A binder to this site on a bacterial VapC family toxin, part of a type II toxin-antitoxin system, faces a mixed chemical problem. It must cover a largely helical patch of aliphatic and aromatic side chains while accommodating the acidic and polar groups around it. All structures and binding effects described here come from computation rather than measurement.

Target sequence: MSLEFVLDASVTVAWLFQDETASSTDALLDELNQDGRAVVAMHWALEVSNTLLMAERRRRSSAAESAHFLGILGALPIETDQETASNAGTTALALARSHDLTLYDSAYLELAMRRNLPLATLDKDLRAAARKTGVQCLPAKL

Starting binder sequence: MTKEELTPMHKFMFKQYEFIFAKLIAQAEKAGGAERDALLKELARQIQNYKDLQELYKERMAE

Backbone model:
């Protein structure tokens, strides 16, 4: 079976800025280039775009490079979930309270639970919350 | 940054363009008619994006 997973902004940003052979995040990209698929929360695009804007302001990149990156992401099999907003005040809020997460992070966990998918994130607090709720994290080890 | 080393950002983007090319070529080989024509137009567009990125990278290295 091809891999399907919830993708957060931290993994997405790692593809852009890490020079490391952090082979585990590269493996997730390789999956998307083959048969894999990712699902993201509705705010993922804003988080990624804000990272690009901050990189431009810090002279790490240019607007032209940001446009190339966004175009490349658009060619990957990434589906935006349409129910993030409708679950924000219910399940996502409850998860945020229970696990001391931001609402933005708990929304990814809520999505992973609702879709019954592993959660791809590099955020240690979010990974800890996922483990407590029975959601598999990717990569398995940081 | 040396002229021989790409930044992580550029390494990622050039690698991904190559995957985009391979996918479009494979799809176009299996398609016909209007679908094939659309895929070839998209391939041409992506090749131009790759060339534009190459020029942008050259400009940064010339600074």
């Amino acid at each position: 079976m091809s891999l399907e997973f919830v993708l957060d902004a931290s993994v997405t940003v790692a593809w852009l800025f890490q020079d490391e052979t952090a082979s585990s995040t590269d493996a997730l990209l390789d999956e998307l280039n083959q048969d894999g698929r990712a699902v993201v929360a509705m705010h993922w695009a804003l988080e990624v775009s804000n990272t690009l804007l901050m990189a431009e302001r810090r002279r790490r990149s240019s607007a032209a490079e940001s446009a190339h990156f966004l175009g490349i992401l658009g060619a990957l099999p990434i589906e935006t979930d349409q129910e993030t907003a409708s679950n924000a005040g219910t399940t996502a809020l409850a998860l945020a309270r229970s696990h001391d997460l931001t609402l933005y992070d708990s929304a990814y966990l809520e999505l992973a639970m609702r879709r019954n998918l592993p959660l791809a994130t590099l955020d240690k607090d979010l990974r800890a919350a996922a483990r407590k709720t029975g959601v598999q994290c990717l990569p398995a080890k940081l | 940054m040396t002229k021989e080393e790409l930044t992580p950002m550029h390494k990622f983007m050039f690698k991904q363009y190559e995957f985009i090319f391979a996918k479009l070529i494979a799809q176009a080989e299996k398609a016909g008619g209007a679908e094939r024509d659309a895929l070839l137009k998209e391939l041409a567009r992506q090749i131009q994006n790759y060339k534009d990125l190459q020029e942008l990278y050259k400009e940064r290295m010339a600074e």

The 63-residue minibinder meets the site with two helices. The first sets Met9, Phe12 and Met13 against a patch that includes target Leu16, Phe69 and Ile72, while the second brings Leu53 to target His68 and Arg60 to target Glu65. Substitutions are always in the binder, and each variant is compared with the baseline, the best design up to that point.

## Variant 1

Changing phenylalanine 12 to isoleucine and leucine 53 to glutamine is computed to be strongly unfavorable. In the baseline, Phe12 lies against target Trp15, Leu29, Phe69 and Ile72, and Leu53 against target His68. The variant cannot be placed reliably, so a loss of nonpolar contact is only an inference.

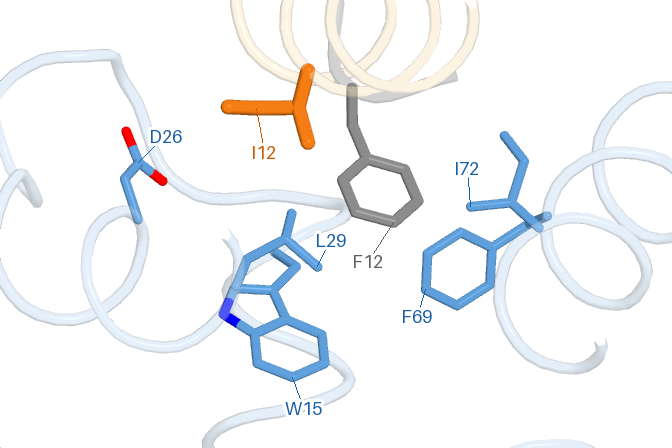
Phenylalanine 12 to isoleucine near target Trp15, Leu29, Phe69 and Ile72, with the old side chain gray, the new one orange and target residues blue. Only one of the repeated predictions is pictured each time, with dashes for its possible hydrogen bonds; the discussion ignores those that don't recur across predictions.

## Variant 2

Together, methionine 13 to phenylalanine, phenylalanine 19 to asparagine and leucine 53 to alanine are computed to be strongly favorable. Phe13 keeps methionine's contacts with target His68, Phe69 and Ile72 and adds target Leu16 and Glu65, suggesting that the broad ring fills this space better. Asn19 and Ala53 still touch target Asn33 and His68, respectively. Elsewhere, binder Met1 gains contact with target Arg60, while binder Met9 loses a backbone hydrogen bond to target Leu16. The contributions cannot be separated, and all three substitutions enter the baseline.

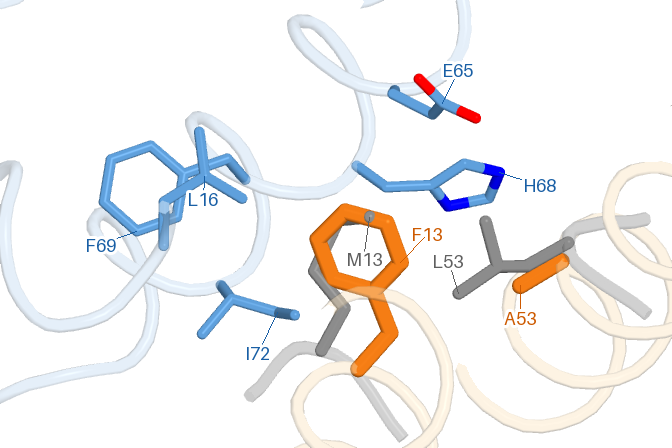
Methionine 13 to phenylalanine and leucine 53 to alanine, with target Leu16, Glu65, His68, Phe69 and Ile72.

## Variant 3

This variant takes leucine 6 to methionine, phenylalanine 12 to tyrosine and phenylalanine 13 to tyrosine, and is computed to be highly unfavorable. Leu6 only grazes target Glu65, whereas both phenylalanines adjoin target Phe69 in largely nonpolar surroundings. Burying hydroxyl groups there may be costly, though no dependable structure is available to show it.

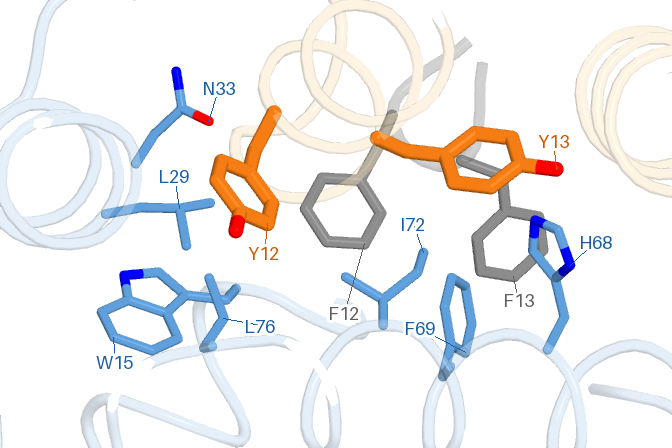
Phenylalanines 12 and 13 to tyrosine, near target Trp15, Leu29, His68 and Phe69.

## Variant 4

The combination of methionine 1 to glutamine, phenylalanine 13 to leucine and alanine 53 to leucine is computed to be very unfavorable. Gln1 gives up contacts with target Phe17 and Arg60 and a backbone hydrogen bond to target Arg59. Leu13 no longer reaches target Glu65, while Leu53 stays against target His68. These losses apparently outweigh new contacts made by binder Met9 and Phe12.

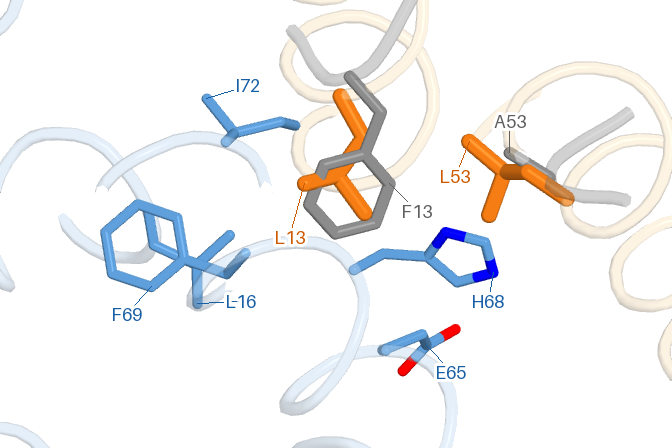
Phenylalanine 13 to leucine and alanine 53 to leucine, beside target Glu65, His68 and Phe69.

## Variant 5

Substituting methionine 1 to lysine along with phenylalanine 13 to asparagine is computed to be strongly unfavorable. The bound arrangement is uncertain. A small amide probably replaces the ring poorly among target Leu16, Phe69 and Ile72, and lysine could bring a like charge near target Arg60.

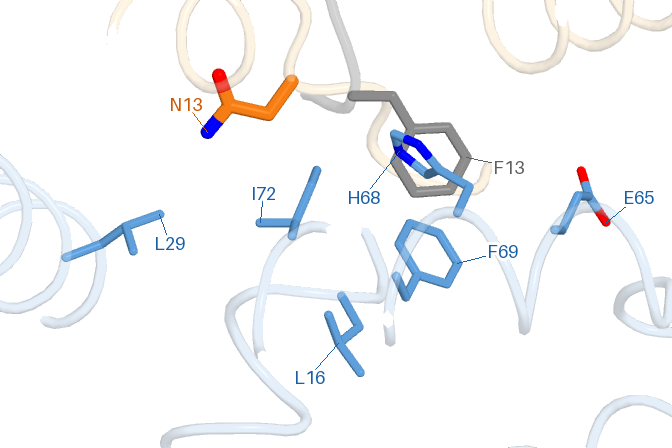
Phenylalanine 13 to asparagine, among target Leu16, His68, Phe69 and Ile72.

## Variant 6

Histidine 10 to tyrosine, paired with phenylalanine 12 to methionine, is computed to be favorable. Tyr10 rests against target Glu65 and hydrogen bonds to it, as histidine does. Met12 retains target Phe69 but trades target Trp15 and Leu29 for Leu16. A flexible chain may settle more easily beside binder Phe13, although the contacts do not clearly explain the gain. Both substitutions are carried forward.

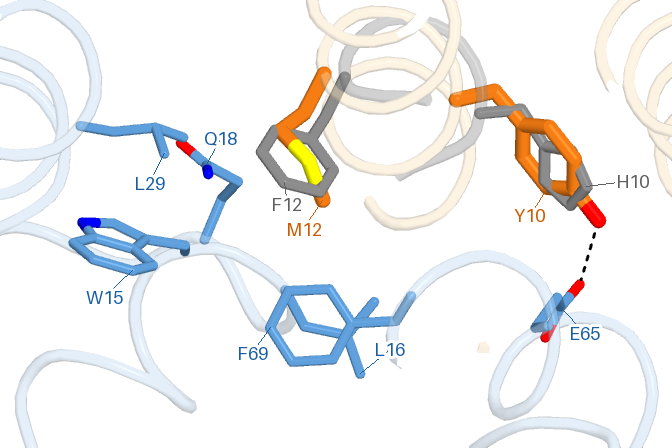
Phenylalanine 12 to methionine and histidine 10 to tyrosine, with target Trp15, Leu16, Leu29, Glu65 and Phe69.

## Variant 7

With methionine 1 to tryptophan and tyrosine 17 to isoleucine, the effect is computed to be highly unfavorable. Trp1 preserves the contact with target Arg60. Ile17, however, loses both tyrosine's hydrogen bond to target His68 and its contact with target Ile72, and binder Ala53 also parts from that histidine. Disruption around the histidine seems the likelier cause.

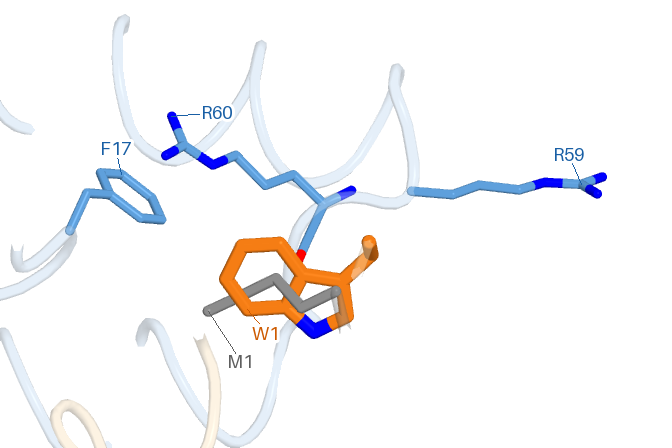
Methionine 1 to tryptophan, near target Phe17, Arg59 and Arg60.

## Variant 8

A variant combining methionine 12 to valine, asparagine 49 to glycine and arginine 60 to lysine is computed to be unfavorable. The shorter Val12 touches target Gln18 instead of Leu16 and Phe69, and Lys60 fails to keep the salt bridge to target Glu65 despite its charge. Position 49 only skims target His68 either way, but glycine may destabilize the second helix.

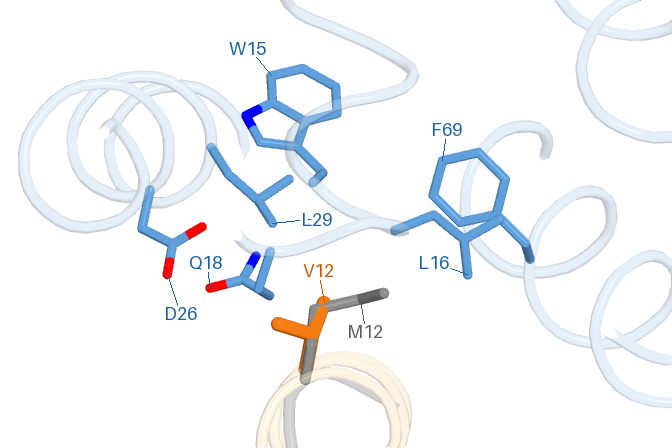
Methionine 12 to valine, with target Leu16, Gln18 and Phe69.

## Variant 9

Glutamine 16 to valine, isoleucine 20 to methionine and lysine 23 to leucine are jointly computed to be very unfavorable. Val16 remains against target Leu29 and Ile72 but cannot form glutamine's hydrogen bond to target Asn33. Met20 reaches target Ile72 as well as Ala75, and position 23 has no lasting partner before or after. Added nonpolar contact seems not to repay the lost hydrogen bond.

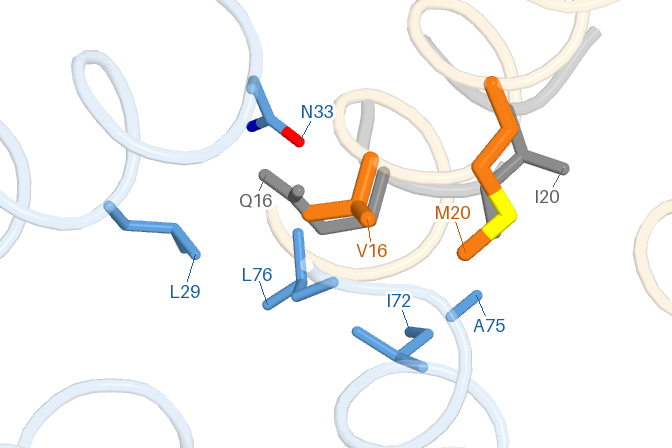
Glutamine 16 to valine and isoleucine 20 to methionine, facing target Leu29, Asn33, Ile72 and Ala75.

## Variant 10

Taking methionine 12 to glutamate, alanine 53 to methionine and arginine 60 to lysine is computed to be strongly unfavorable. No trustworthy complex emerges. Glutamate would put a charge where Met12 meets target Leu16 and Phe69, probably at a high desolvation cost, and the other substitutions could disturb contacts with target His68 and Glu65.

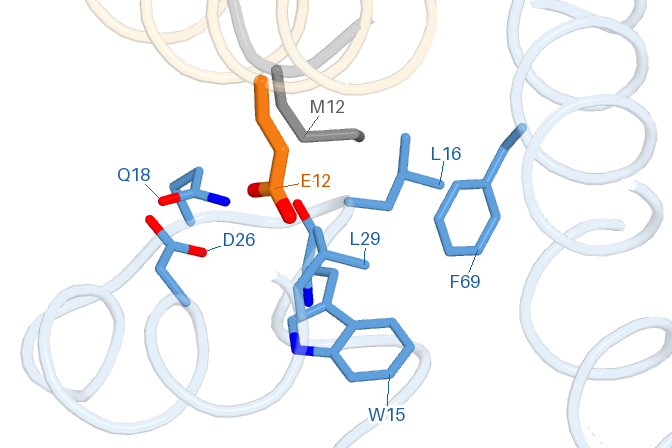
Methionine 12 to glutamate, overlaid on the baseline pose near target Leu16 and Phe69.

## Variant 11

Methionine 1 to leucine, leucine 6 to asparagine and lysine 15 to isoleucine form a set that is computed to be unfavorable. Leu1 still meets target Arg60, and position 6 stays at the fringe of target Glu65. The clearest difference, and a plausible cause, is the loss of the salt bridge from binder Lys15 to target Asp30.

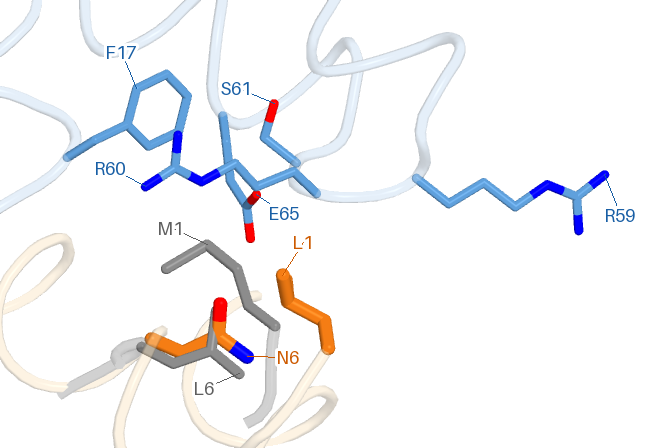
Methionine 1 to leucine and leucine 6 to asparagine, near target Phe17, Arg60 and Glu65.

## Variant 12

Changing proline 8 to glycine and lysine 23 to methionine is computed to be roughly neutral. Gly8 keeps only a trace of proline's contact with target Gln18, and neither side chain at position 23 engages the target consistently. Both positions appear peripheral, and the baseline is retained.

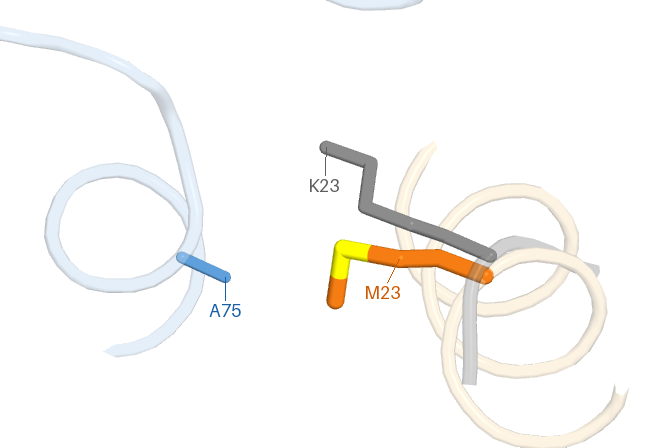
Lysine 23 to methionine, shown with target Ala75.

## Variant 13

For methionine 1 to lysine, phenylalanine 13 to glutamine and tyrosine 17 to glutamine, the result is computed to be highly unfavorable. In the baseline, Met1 touches target Arg60, and both rings engage target His68 and Ile72. Flexible amides presumably cannot replace that aromatic surface, although the variant's placement is too uncertain to tell.

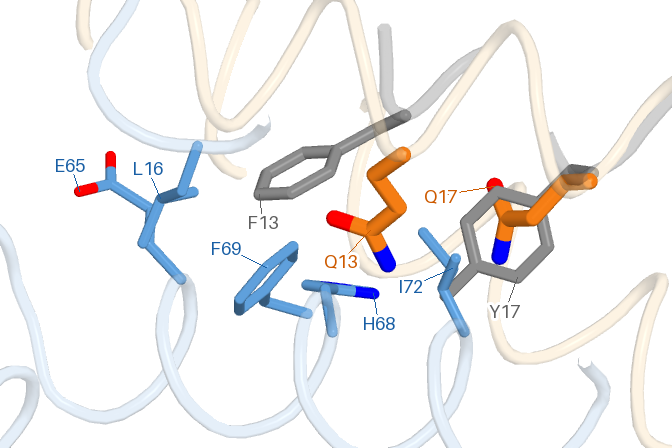
Phenylalanine 13 and tyrosine 17 to glutamine, overlaid on the baseline pose beside target His68, Phe69 and Ile72.

## Variant 14

The pairing of leucine 6 to glutamine with phenylalanine 13 to leucine is computed to be unfavorable. Gln6 loses only a glancing contact with target Glu65. Leu13 holds target His68 and Phe69 but releases target Leu16, Glu65 and Ile72. Although binder Met12 and Ile20 gain contacts, the result suggests that position 13 needs size and shape as well as hydrophobicity.

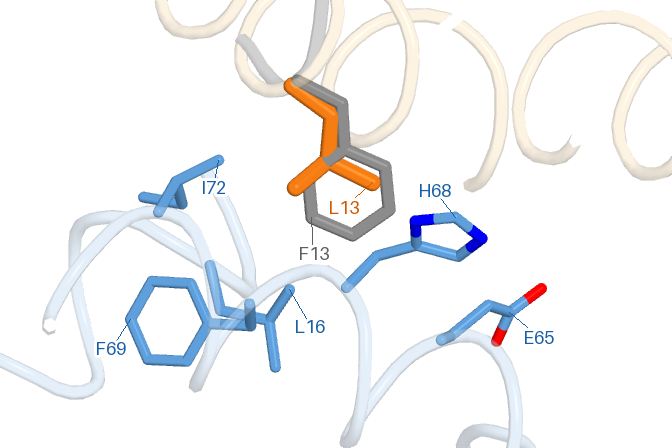
Phenylalanine 13 to leucine, among target Leu16, Glu65, His68, Phe69 and Ile72.

## Variant 15

When phenylalanine 13 to histidine accompanies alanine 53 to isoleucine, the change is computed to be very unfavorable. His13 keeps target Leu16, Phe69 and Ile72 but loses target Glu65 and His68, the latter still touched by binder Ile53. Binder Met9 also shifts from target Leu16 and Glu65 to Phe69. The smaller polar ring, the added bulk at position 53, or both may alter how the binder sits.

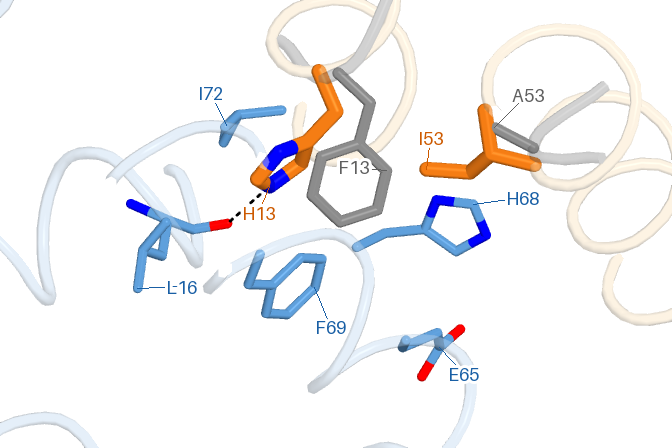
Phenylalanine 13 to histidine and alanine 53 to isoleucine, with target Leu16, Glu65, His68 and Phe69.

## Variant 16

Glutamine 16 to isoleucine with alanine 53 to asparagine is computed to be strongly unfavorable. Isoleucine cannot supply the hydrogen bond to target Asn33, and asparagine would place a larger, polar group by target His68. Without a reliable bound structure, both explanations remain tentative.

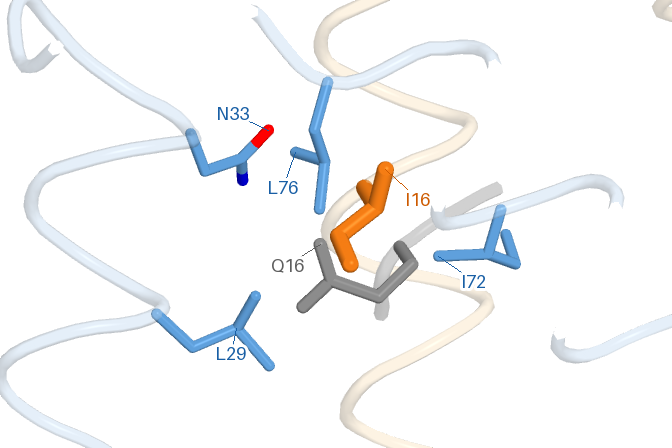
Glutamine 16 to isoleucine, near target Leu29, Asn33 and Ile72.

## Variant 17

Converting methionine 9 to isoleucine and alanine 53 to phenylalanine is computed to be highly unfavorable. Ile9 keeps target Phe17 but exchanges target Leu16 and Glu65 for Gln18. Phe53 still meets target His68, while binder Phe13 loses target Glu65. Branching at position 9 and crowding at position 53 are both possible causes.

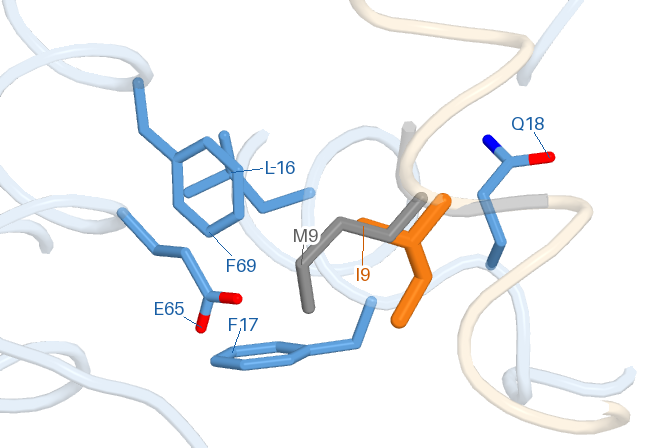
Methionine 9 to isoleucine, beside target Leu16, Phe17, Gln18 and Glu65.

## The resulting design

The best design overall is variant 6, whose predicted binding is far better than that of the starting binder. It carries histidine 10 to tyrosine, phenylalanine 12 to methionine, methionine 13 to phenylalanine, phenylalanine 19 to asparagine and leucine 53 to alanine, and its interface is modelled with confidence.

Final binder sequence: MTKEELTPMYKMFFKQYENIFAKLIAQAEKAGGAERDALLKELARQIQNYKDAQELYKERMAE

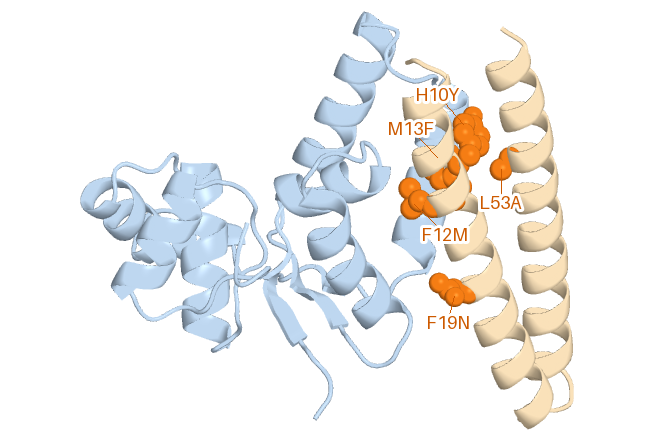
The final complex, with the target pale blue, the binder pale orange and side chains that differ from the start as orange spheres.

Because every variant combines substitutions, preferences at single positions are inferences. The predictions favor a nonpolar center on the binder's first helix, with Phe13 spanning target Leu16, Glu65, His68, Phe69 and Ile72, and flexible, unbranched methionines at positions 9 and 12 meeting target Leu16. On the second helix they favor a small alanine at position 53, opposite target His68.

Around this center, the favored design matches polar groups: binder Tyr10 and Arg60 with target Glu65, binder Lys15 with target Asp30, binder Gln16 with target Asn33, and binder Tyr17 with target His68. Binder positions 8 and 23 appear more tolerant. The predictions argue against smaller or more polar replacements for Phe13, beta-branched residues at 9 or 12, a charge or hydroxyl at 12, added bulk at 53, and aliphatic residues that remove the polar pairings at 15, 16 and 17.